Designing an antibody Fv against ribosomal protein L7/L12

The target is ribosomal protein L7/L12 from an Armatimonadota bacterium, possibly a single domain of it: MYSRLYPLDDETKPVHVVVLLAAGDRKIQVIKNVREITGSGLKESLELVDSVPQIILRNVTKPDAIRYKERLEAEGAIVEIR

The starting Fv, numbered sequentially along each chain: VH: QVQLVQSGAEVKKPGSSVKVSCKASGGSISRGNVSWVRQAPGQGLEWMGWIFPLRDTTNYAQKFQGRVIITADESSNTAYMELNSLKSEDTAVYYCAKYRPVDNGGLGPSYIRPLAIWGQGTMVTVSS VL: DIVLTQTPLSLPVSLGDQASISCRSSQSVVDFDGDNELHWYLQKPGQSPKLLIYKASERASGVPDRFSGSGSGTDFTLKISRVEAEDLGVYFCSQTTDDDPITFGAGTKLELK

This is the structural model for those sequences.
């Protein structure tokens, strides 16, 4: 696909999904970040992290998805942007 | 900025049900929990429950357990609160409310926990 | 449930006065992250509540610096250094501690003498 022949992705479009694949060794820190990122309660964040692989966000812009991925991976998590 | 617009005022008879809608604009209803809070005339604020739309899970205040159903529909970007078996003491203004994300620089938006984004309120009057 | 007790319930003032409102919780509102999850709202007649102070002491965007919050654990105070007409209304404290049900104080009506 020639990206120059078609419009490039609009990074401001909130169409991306962030998937937590694994929490890694620093699970508590991952839970704290998931809670802040999702705006959910502590129980819900624990359940998300315990039931990986899990979608943790939908309808995010690409820059935000990248920031969330980097933030979670700094704690040892494995994250995918879709 | 996220805005919440609620359905219009309703007059109901005792024993019936009401379903109030809360439509989000400028952001997704699925970003963070949606709470419902009511206020009887001249009274304080009373939290009824929340939904976490991503997982479709709910947490209801004990007082409303069994009578309230909170749902969200991502395709219409709308949350709903249904209160069943209405009584005259259910006469109140019903609000939907959400946490607000704040820009956290290079870390992406994080939520502040207080309910910062409120709908305009929906008056529900229960009278015989 | 965490009970929030506000005092006073009615606070008559003259414009330009200082005002002080107390909120005491039945248990600590310090959350999993160590934050005081105690917040203050102003509700004017016919309007939705408006967030003033969050996490005990942080002013929400657009809130004048005459509003300040303090306290920790169970004992919290909202202060207004110089009351203006636009500050009249009912003030509520609220808590969002972890997964506990969200609760509100009964309110303090700030009104002219």
């Amino acid at each position: 696909m020639y990206s120059r022949l078609y419009p490039l992705d609009d990074e401001t479009k909130p169409v991306h999904v962030v998937v937590l694949l694994a929490a890694g060794d620093r699970k508590i820190q991952v839970i704290k970040n998931v809670r802040e990122i999702t705006g959910s309660g502590l129980k819900e964040s624990l359940e998300l992290v315990d039931s990986v692989p899990q979608i943790i966000l939908r309808n995010v812009t690409k820059p935000d998805a990248i920031r969330y991925k980097e933030r979670l991976e700094a704690e040892g998590a494995i994250v995918e942007i879709r | 900025q996220v805005q919440l617009v609620q359905s219009g005022a309703e007059v109901k008879k005792p024993g019936s049900s009401v379903k109030v809608s809360c439509k989000a604009s400028g952001g997704s209803i699925s970003r963070g929990n949606v709470s419902w809070v009511r206020q009887a005339p001249g009274q304080g604020l009373e939290w009824m429950g929340w939904i976490f739309p991503l997982r479709d899970t709910t947490n209801y205040a004990q007082k409303f357990q069994g009578r309230v159903i909170i749902t969200a529909d991502e395709s219409s970007n709308t949350a709903y609160m249904e209160l069943n078996s209405l009584k005259s003491e259910d006469t109140a203004v019903y609000y939907c409310a959400k946490y607000r994300p704040v820009d956290n620089g290079g870390l992406g938006p994080s939520y502040i926990r207080p309910l910062a984004i409120w709908g305009q309120g929906t008056m529900v009057t229960v009278s015989s | 449930d965490i009970v929030l007790t506000q005092t006073p319930l009615s606070l008559p003032v003259s414009l330009g006065d200082q005002a002080s409102i107390s909120c005491r919780s039945s248990q600590s509102v310090v959350d999993f992250d160590g934050d005081n999850e105690l917040h203050w709202y102003l509700q004017k007649p016919g309007q939705s509540p408006k967030l003033l102070i969050y996490k005990a002491s942080e002013r929400a965007s657009g809130v004048p610096d005459r509003f300040s919050g303090s306290g920790s654990g169970t004992d919290f105070t909202l202060k207004i250094s110089r009351v203006e007409a636009e500050d009249l209304g009912v003030y509520f404290c609220s808590q969002t501690t972890d997964d506990d049900p969200i609760t509100f104080g009964a309110g303090t009506k700030l009104e002219l003498k």

All structures and binding effects here are model predictions, so experiments might show otherwise.

1. Heavy-chain N33 grazes the target's G39–G41 loop, and light-chain E37 makes no stable contact. What does N33T/E37Q do? Predicted affinity is about the same. T33 still only skims the loop and Q37 stays clear of the target, so the starting design remains the current lead.

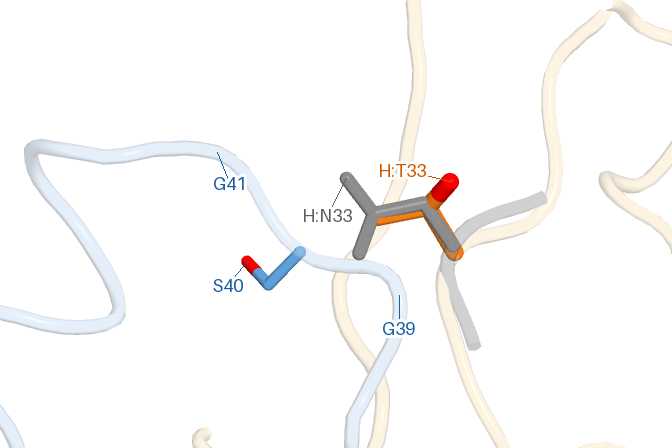
Heavy-chain N33T beside target G39, S40 and G41, with the old side chain gray, the new one orange and target residues blue. Dashes in these pictures mark polar contacts in a single prediction; the discussion ignores those that don't recur across predictions.

2. In CDR-H3, heavy-chain Y99 rests on target G39, while A116 has no lasting contact. How does Y99K/A116G fare? Predicted affinity is higher, and this mutant becomes the current lead. K99 keeps the packing and hydrogen-bonds to the backbone of target S40. A flexible donor may suit this loop, though A116G could also contribute.

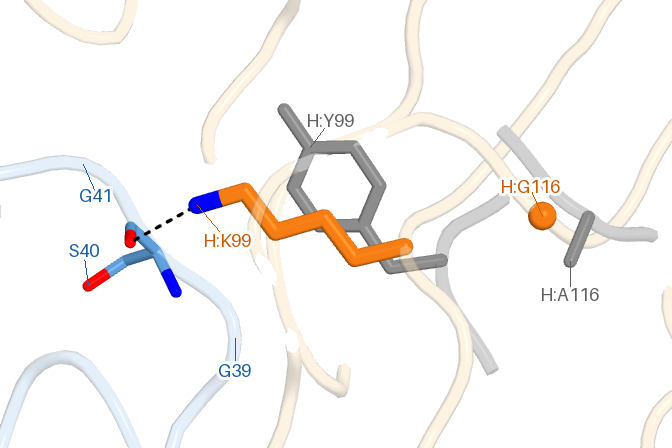
Heavy-chain Y99K/A116G with target G39, S40 and G41.

3. Light-chain D33 lies against target K32. Light-chain D99 forms a salt bridge with target R35, packs against G41 and hydrogen-bonds to the L42 backbone. What follows from D33S/D99N? The predicted effect is negative. S33 hydrogen-bonds to target R35, but N99 disengages. Other aspartates pair with R35, apparently without making up for D99's hold on the backbone.

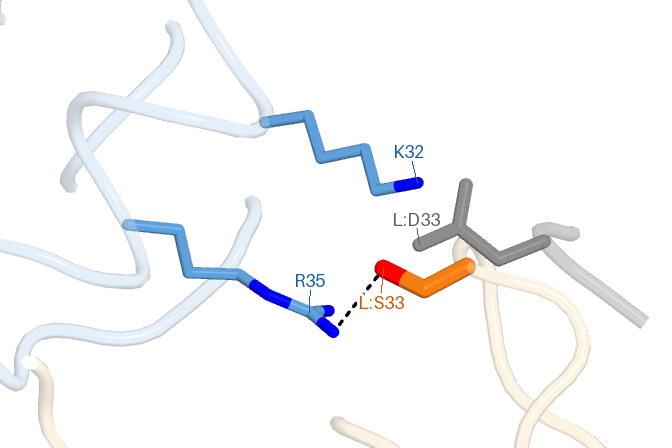
Light-chain D33S with target K32 and R35.

4. Heavy-chain G108 brushes target R67, Y68 and R71. Heavy-chain Y111 covers target I37–G39 and shares a backbone hydrogen bond with E36. What about G108H/Y111R? Predicted affinity is much lower. H108 makes no stable contact, R111 hardly reaches target E36, and the neighboring bonds to target Y68 and R71 disappear. CDR-H3 probably loses its fit, through either replacement or both.

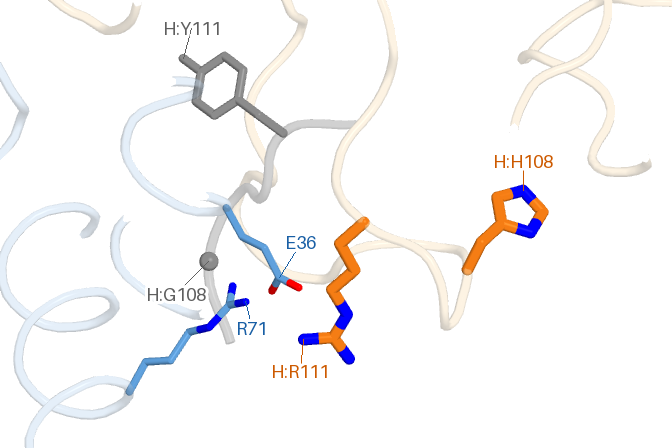
Heavy-chain G108H/Y111R with target E36 and R71, the old binder overlaid on the new pose.

5. Heavy-chain P109 packs against target Y68 and hydrogen-bonds to it through the backbone, while heavy-chain R113 touches the like-charged target R35. How does P109I/R113W compare? The predicted effect is strongly negative. I109 keeps the bond but not the packing, and W113 has no stable contact. Losing proline's ring and rigidity may outweigh any relief from repulsion.

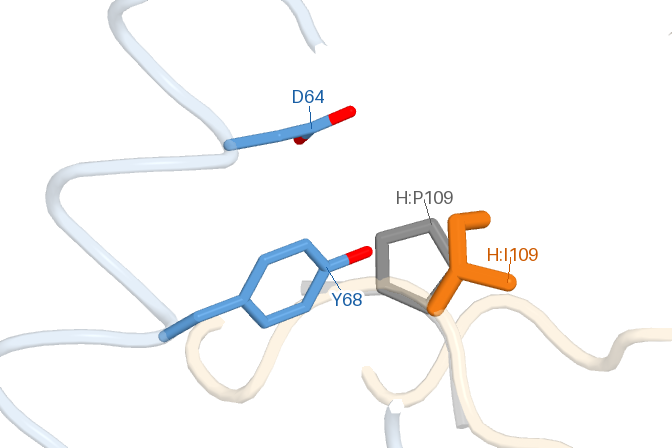
Heavy-chain P109I with target D64 and Y68.

6. In CDR-H2, heavy-chain F52 contacts target S40, E44 and L48, and L54 contacts target L48, I55 and I56. What happens with F52K/L54W? Predicted affinity hardly moves, and the current lead stays. K52 hydrogen-bonds to target S40 and forms a salt bridge with E44, while W54 lies along target I55, I56 and R58. These gains plausibly offset the lost packing on L48.

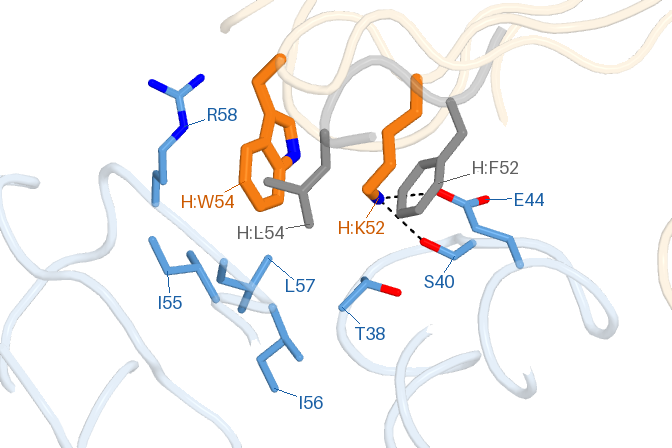
Heavy-chain F52K/L54W with target T38, S40, E44 and I55–R58.

7. Heavy-chain N33 now shares a backbone hydrogen bond with target G39, and light-chain D100 sits near the like-charged target E44. What is the effect of heavy-chain N33T with light-chain D100Y? Predicted affinity is higher, making this the current lead. T33 packs against target S40, and both Y100 and heavy-chain N59 hydrogen-bond to target E44. Trading repulsion for a hydrogen bond is the likely benefit, since N33T brought no gain in the first mutant, although the background differs.

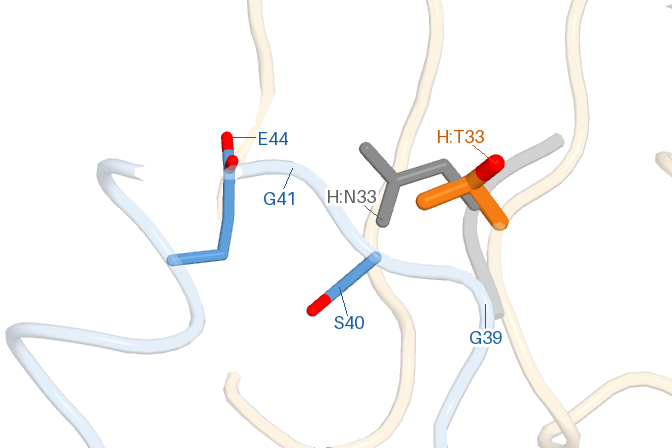
Heavy-chain N33T with target G39, S40, G41 and E44.

8. Heavy-chain S28 touches and hydrogen-bonds to target N59, and light-chain Y100 bonds to target E44. What if S28V/Y100F removes both hydroxyls? Predicted affinity is lower. V28 retains only the packing, F100 loses contact, and heavy-chain N59 also releases target E44. Leaving that carboxylate without these donors may explain the drop.

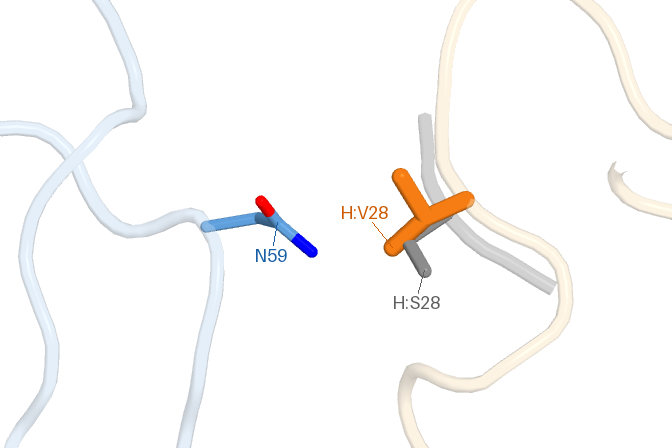
Heavy-chain S28V with target N59.

9. Heavy-chain S110 hydrogen-bonds to target R71, and light-chain D99 holds target R35, G41 and L42. Where does S110G/D99L land? Its predicted effect is negative. G110 merely grazes target E36, and L99 makes no stable contact. Neither side chain can supply the polar interactions of the old one, so both may share the cost.

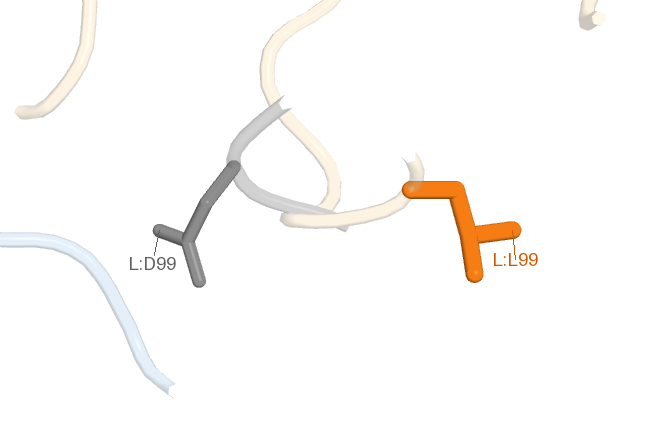
Light-chain D99L, with the old binder overlaid on the new pose and no target residue near enough to draw.

10. Heavy-chain P109 rests on target D64 and Y68, and light-chain F32 on target K32 and L42. How do the larger rings of P109Y/F32W perform? Predicted affinity is far lower. W32 additionally reaches target I28 and R35, but light-chain D99 loses its salt bridge. Y109 makes backbone hydrogen bonds to target Y68 and R71 without proline's packing, which again suggests that the proline matters.

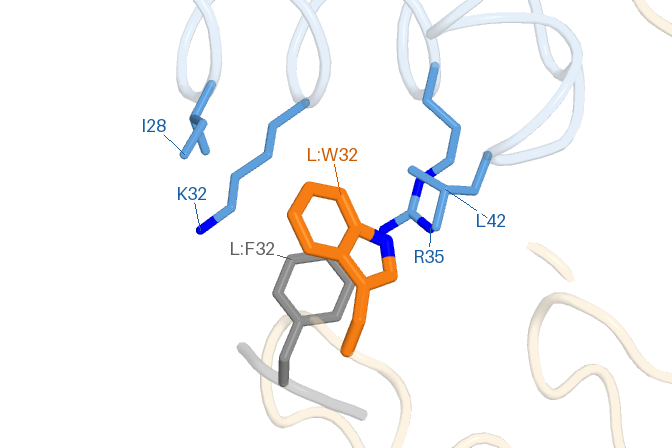
Light-chain F32W with target I28, K32, R35 and L42.

11. Heavy-chain K99 hydrogen-bonds to the backbone of target G39 and S40, while heavy-chain L107 skims target R67, Y68 and R71. What does K99L/L107M change? Predicted affinity is essentially level, so neither replacement is kept. L99 only packs against target G39, and M107 settles against target R71. Either lysine's bonds are worth little or the new packing compensates.

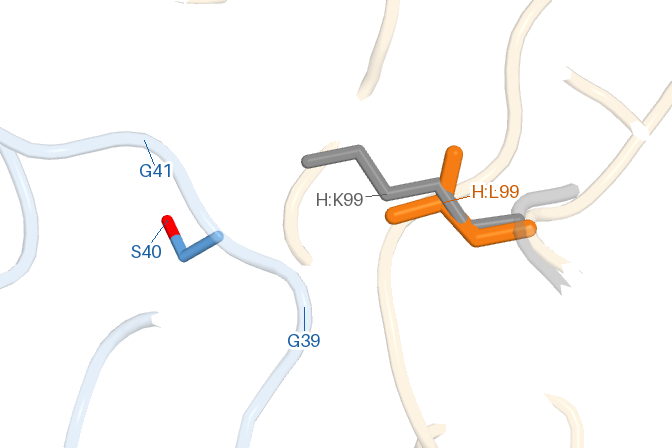
Heavy-chain K99L with target G39, S40 and G41.

12. Heavy-chain S28 and S110 hydrogen-bond to target N59 and R71, respectively. What comes of S28A/S110M? The predicted effect is about neutral, and the current lead stands. A28 still touches target N59, while M110 spreads over target E36, I37, Y68 and R71. Broader packing seems able to stand in for the serines' bonds.

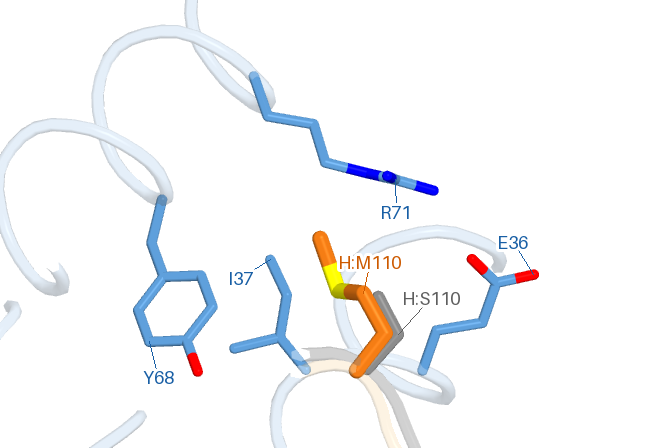
Heavy-chain S110M with target E36, I37, Y68 and R71.

13. Heavy-chain N59 hydrogen-bonds to target E44, and heavy-chain K99 to the target's G39–S40 backbone. How does N59Y/K99M do? Predicted affinity is lower. Y59 makes no stable contact, and M99 only packs against target G39. The earlier L99 mutant gave up the same backbone bonds without an overall penalty, so N59Y is the likelier cause, though this is unproven.

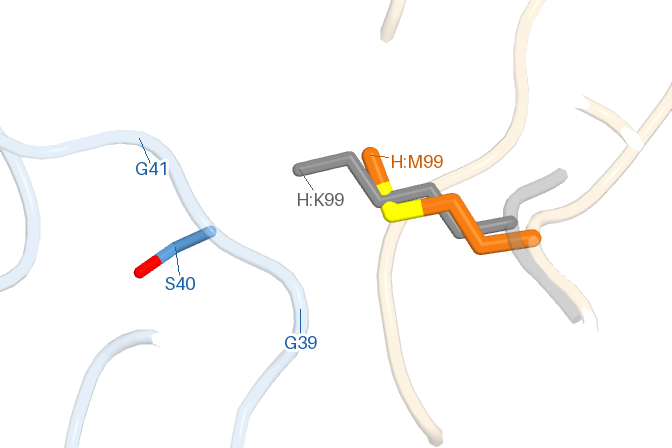
Heavy-chain K99M with target G39, S40 and G41.

14. Heavy-chain F52 spans target S40, E44 and L48, and light-chain Y100 bonds to target E44. What results from F52L/Y100N? The predicted effect is strongly negative. L52 no longer reaches target L48, heavy-chain L54 slips off it too, and N100 makes no stable contact. Unlike K52, leucine offers no salt bridge in return, and asparagine is probably too short to replace the tyrosine.

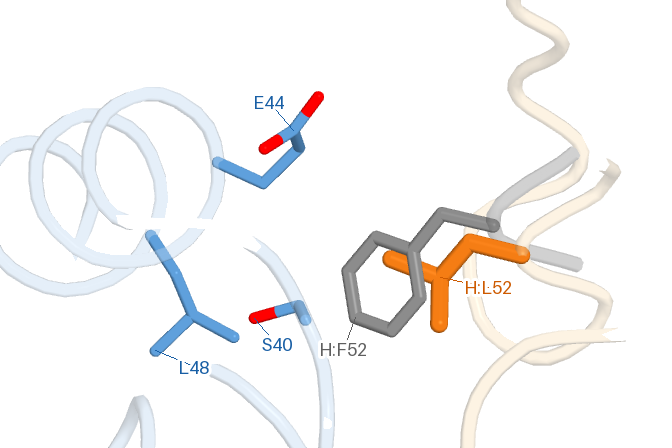
Heavy-chain F52L with target S40, E44 and L48.

15. In CDR-H1, heavy-chain R31 lies against target L57 and hydrogen-bonds to Y68, while G32 shares a backbone bond with target T38. What does R31M/G32W bring? Predicted affinity is much lower. M31 contacts target L57 and V60, and W32 contacts target T38, but both hydrogen bonds vanish. Tryptophan's bulk may also disturb nearby packing on the target's S40–E44 stretch.

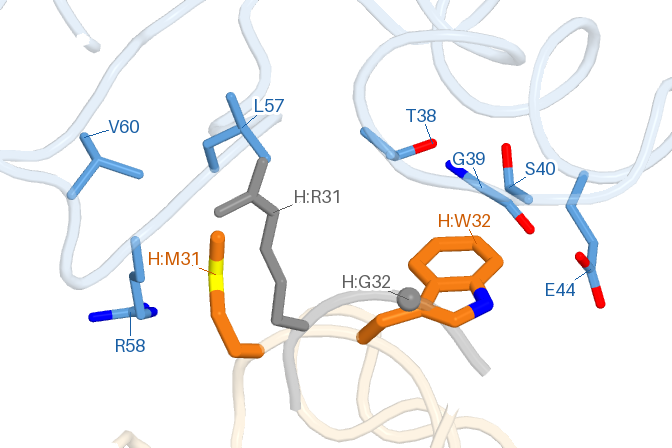
Heavy-chain R31M/G32W with target T38, G39, S40, E44, L57, R58 and V60.

16. Heavy-chain R31 reaches target L57 and Y68, and light-chain D99 holds target R35, G41 and L42. What about R31V/D99H? The predicted effect is negative. V31 only brushes target T38 and R58, H99 disengages, and hydrogen bonds to target E44 are lost as well. Valine presumably lacks arginine's reach and donors, and histidine lacks aspartate's negative charge.

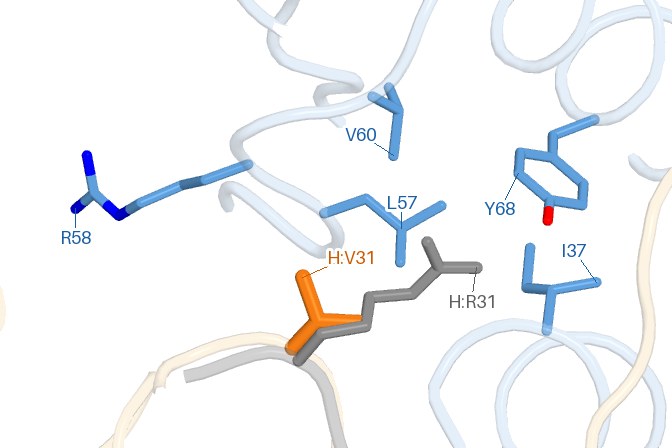
Heavy-chain R31V with target I37, L57, R58, V60 and Y68.

17. Heavy-chain S28 hydrogen-bonds to target N59, and heavy-chain L107 grazes target R67, Y68 and R71. How does S28L/L107G turn out? Predicted affinity is higher, and the mutant becomes the current lead. L28 packs against target N59, G107 makes a backbone hydrogen bond to target R71, and heavy-chain R31 switches to the backbone of target R58 and N59. Glycine may let CDR-H3 settle closer, but the two replacements cannot be separated.

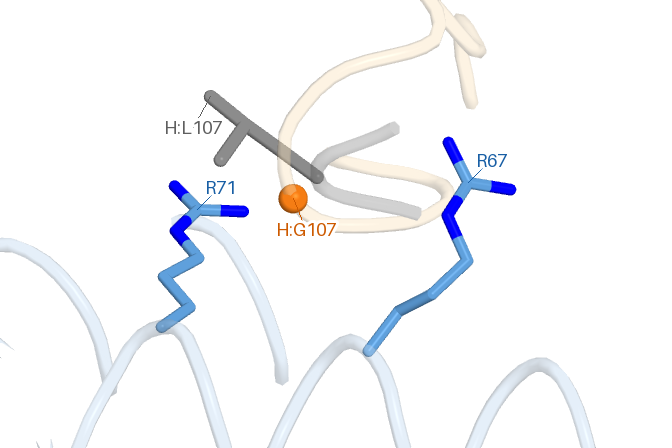
Heavy-chain L107G with target R67 and R71.

This last mutant is the best overall, with predicted affinity far higher than at the start. It carries heavy-chain S28L/N33T/Y99K/L107G/A116G and light-chain D100Y: VH: QVQLVQSGAEVKKPGSSVKVSCKASGGLISRGTVSWVRQAPGQGLEWMGWIFPLRDTTNYAQKFQGRVIITADESSNTAYMELNSLKSEDTAVYYCAKKRPVDNGGGGPSYIRPLGIWGQGTMVTVSS VL: DIVLTQTPLSLPVSLGDQASISCRSSQSVVDFDGDNELHWYLQKPGQSPKLLIYKASERASGVPDRFSGSGSGTDFTLKISRVEAEDLGVYFCSQTTDDYPITFGAGTKLELK

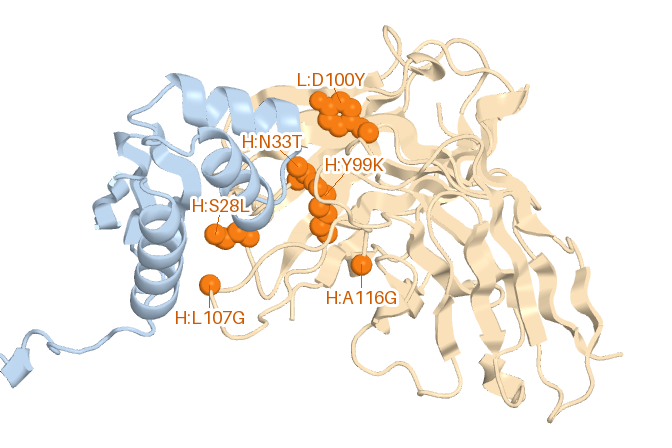
The final complex, with the target pale blue, the binder pale orange and side chains that differ from the start as orange spheres.

What does this target want from a binder? Every mutant pairs two replacements, so the preferences at single positions are inferences. Around target R35 and the G41–L42 backbone, the predictions favor aspartate at light-chain 99, with F32 packing nearby. At target E44 they favor hydrogen-bond donors, namely light-chain Y100 and perhaps heavy-chain N59, over another acid. Heavy-chain F52 and L54 cover target L48, although the K52/W54 pair does about as well in prediction.

In CDR-H3, the predictions favor P109 against target Y68, Y111 along target E36–G39, and G107 offering its backbone to target R71. Heavy-chain 99 accepts lysine or leucine, and 110 accepts serine or methionine. In CDR-H1 they favor the long, polar R31 near the target's L57–V60 strand, while position 28 can do without a hydrogen bond. The changes to avoid are removing light-chain D99's charge or Y100's hydroxyl, replacing heavy-chain R31, P109 or Y111, and adding bulk at heavy-chain G32 or G108.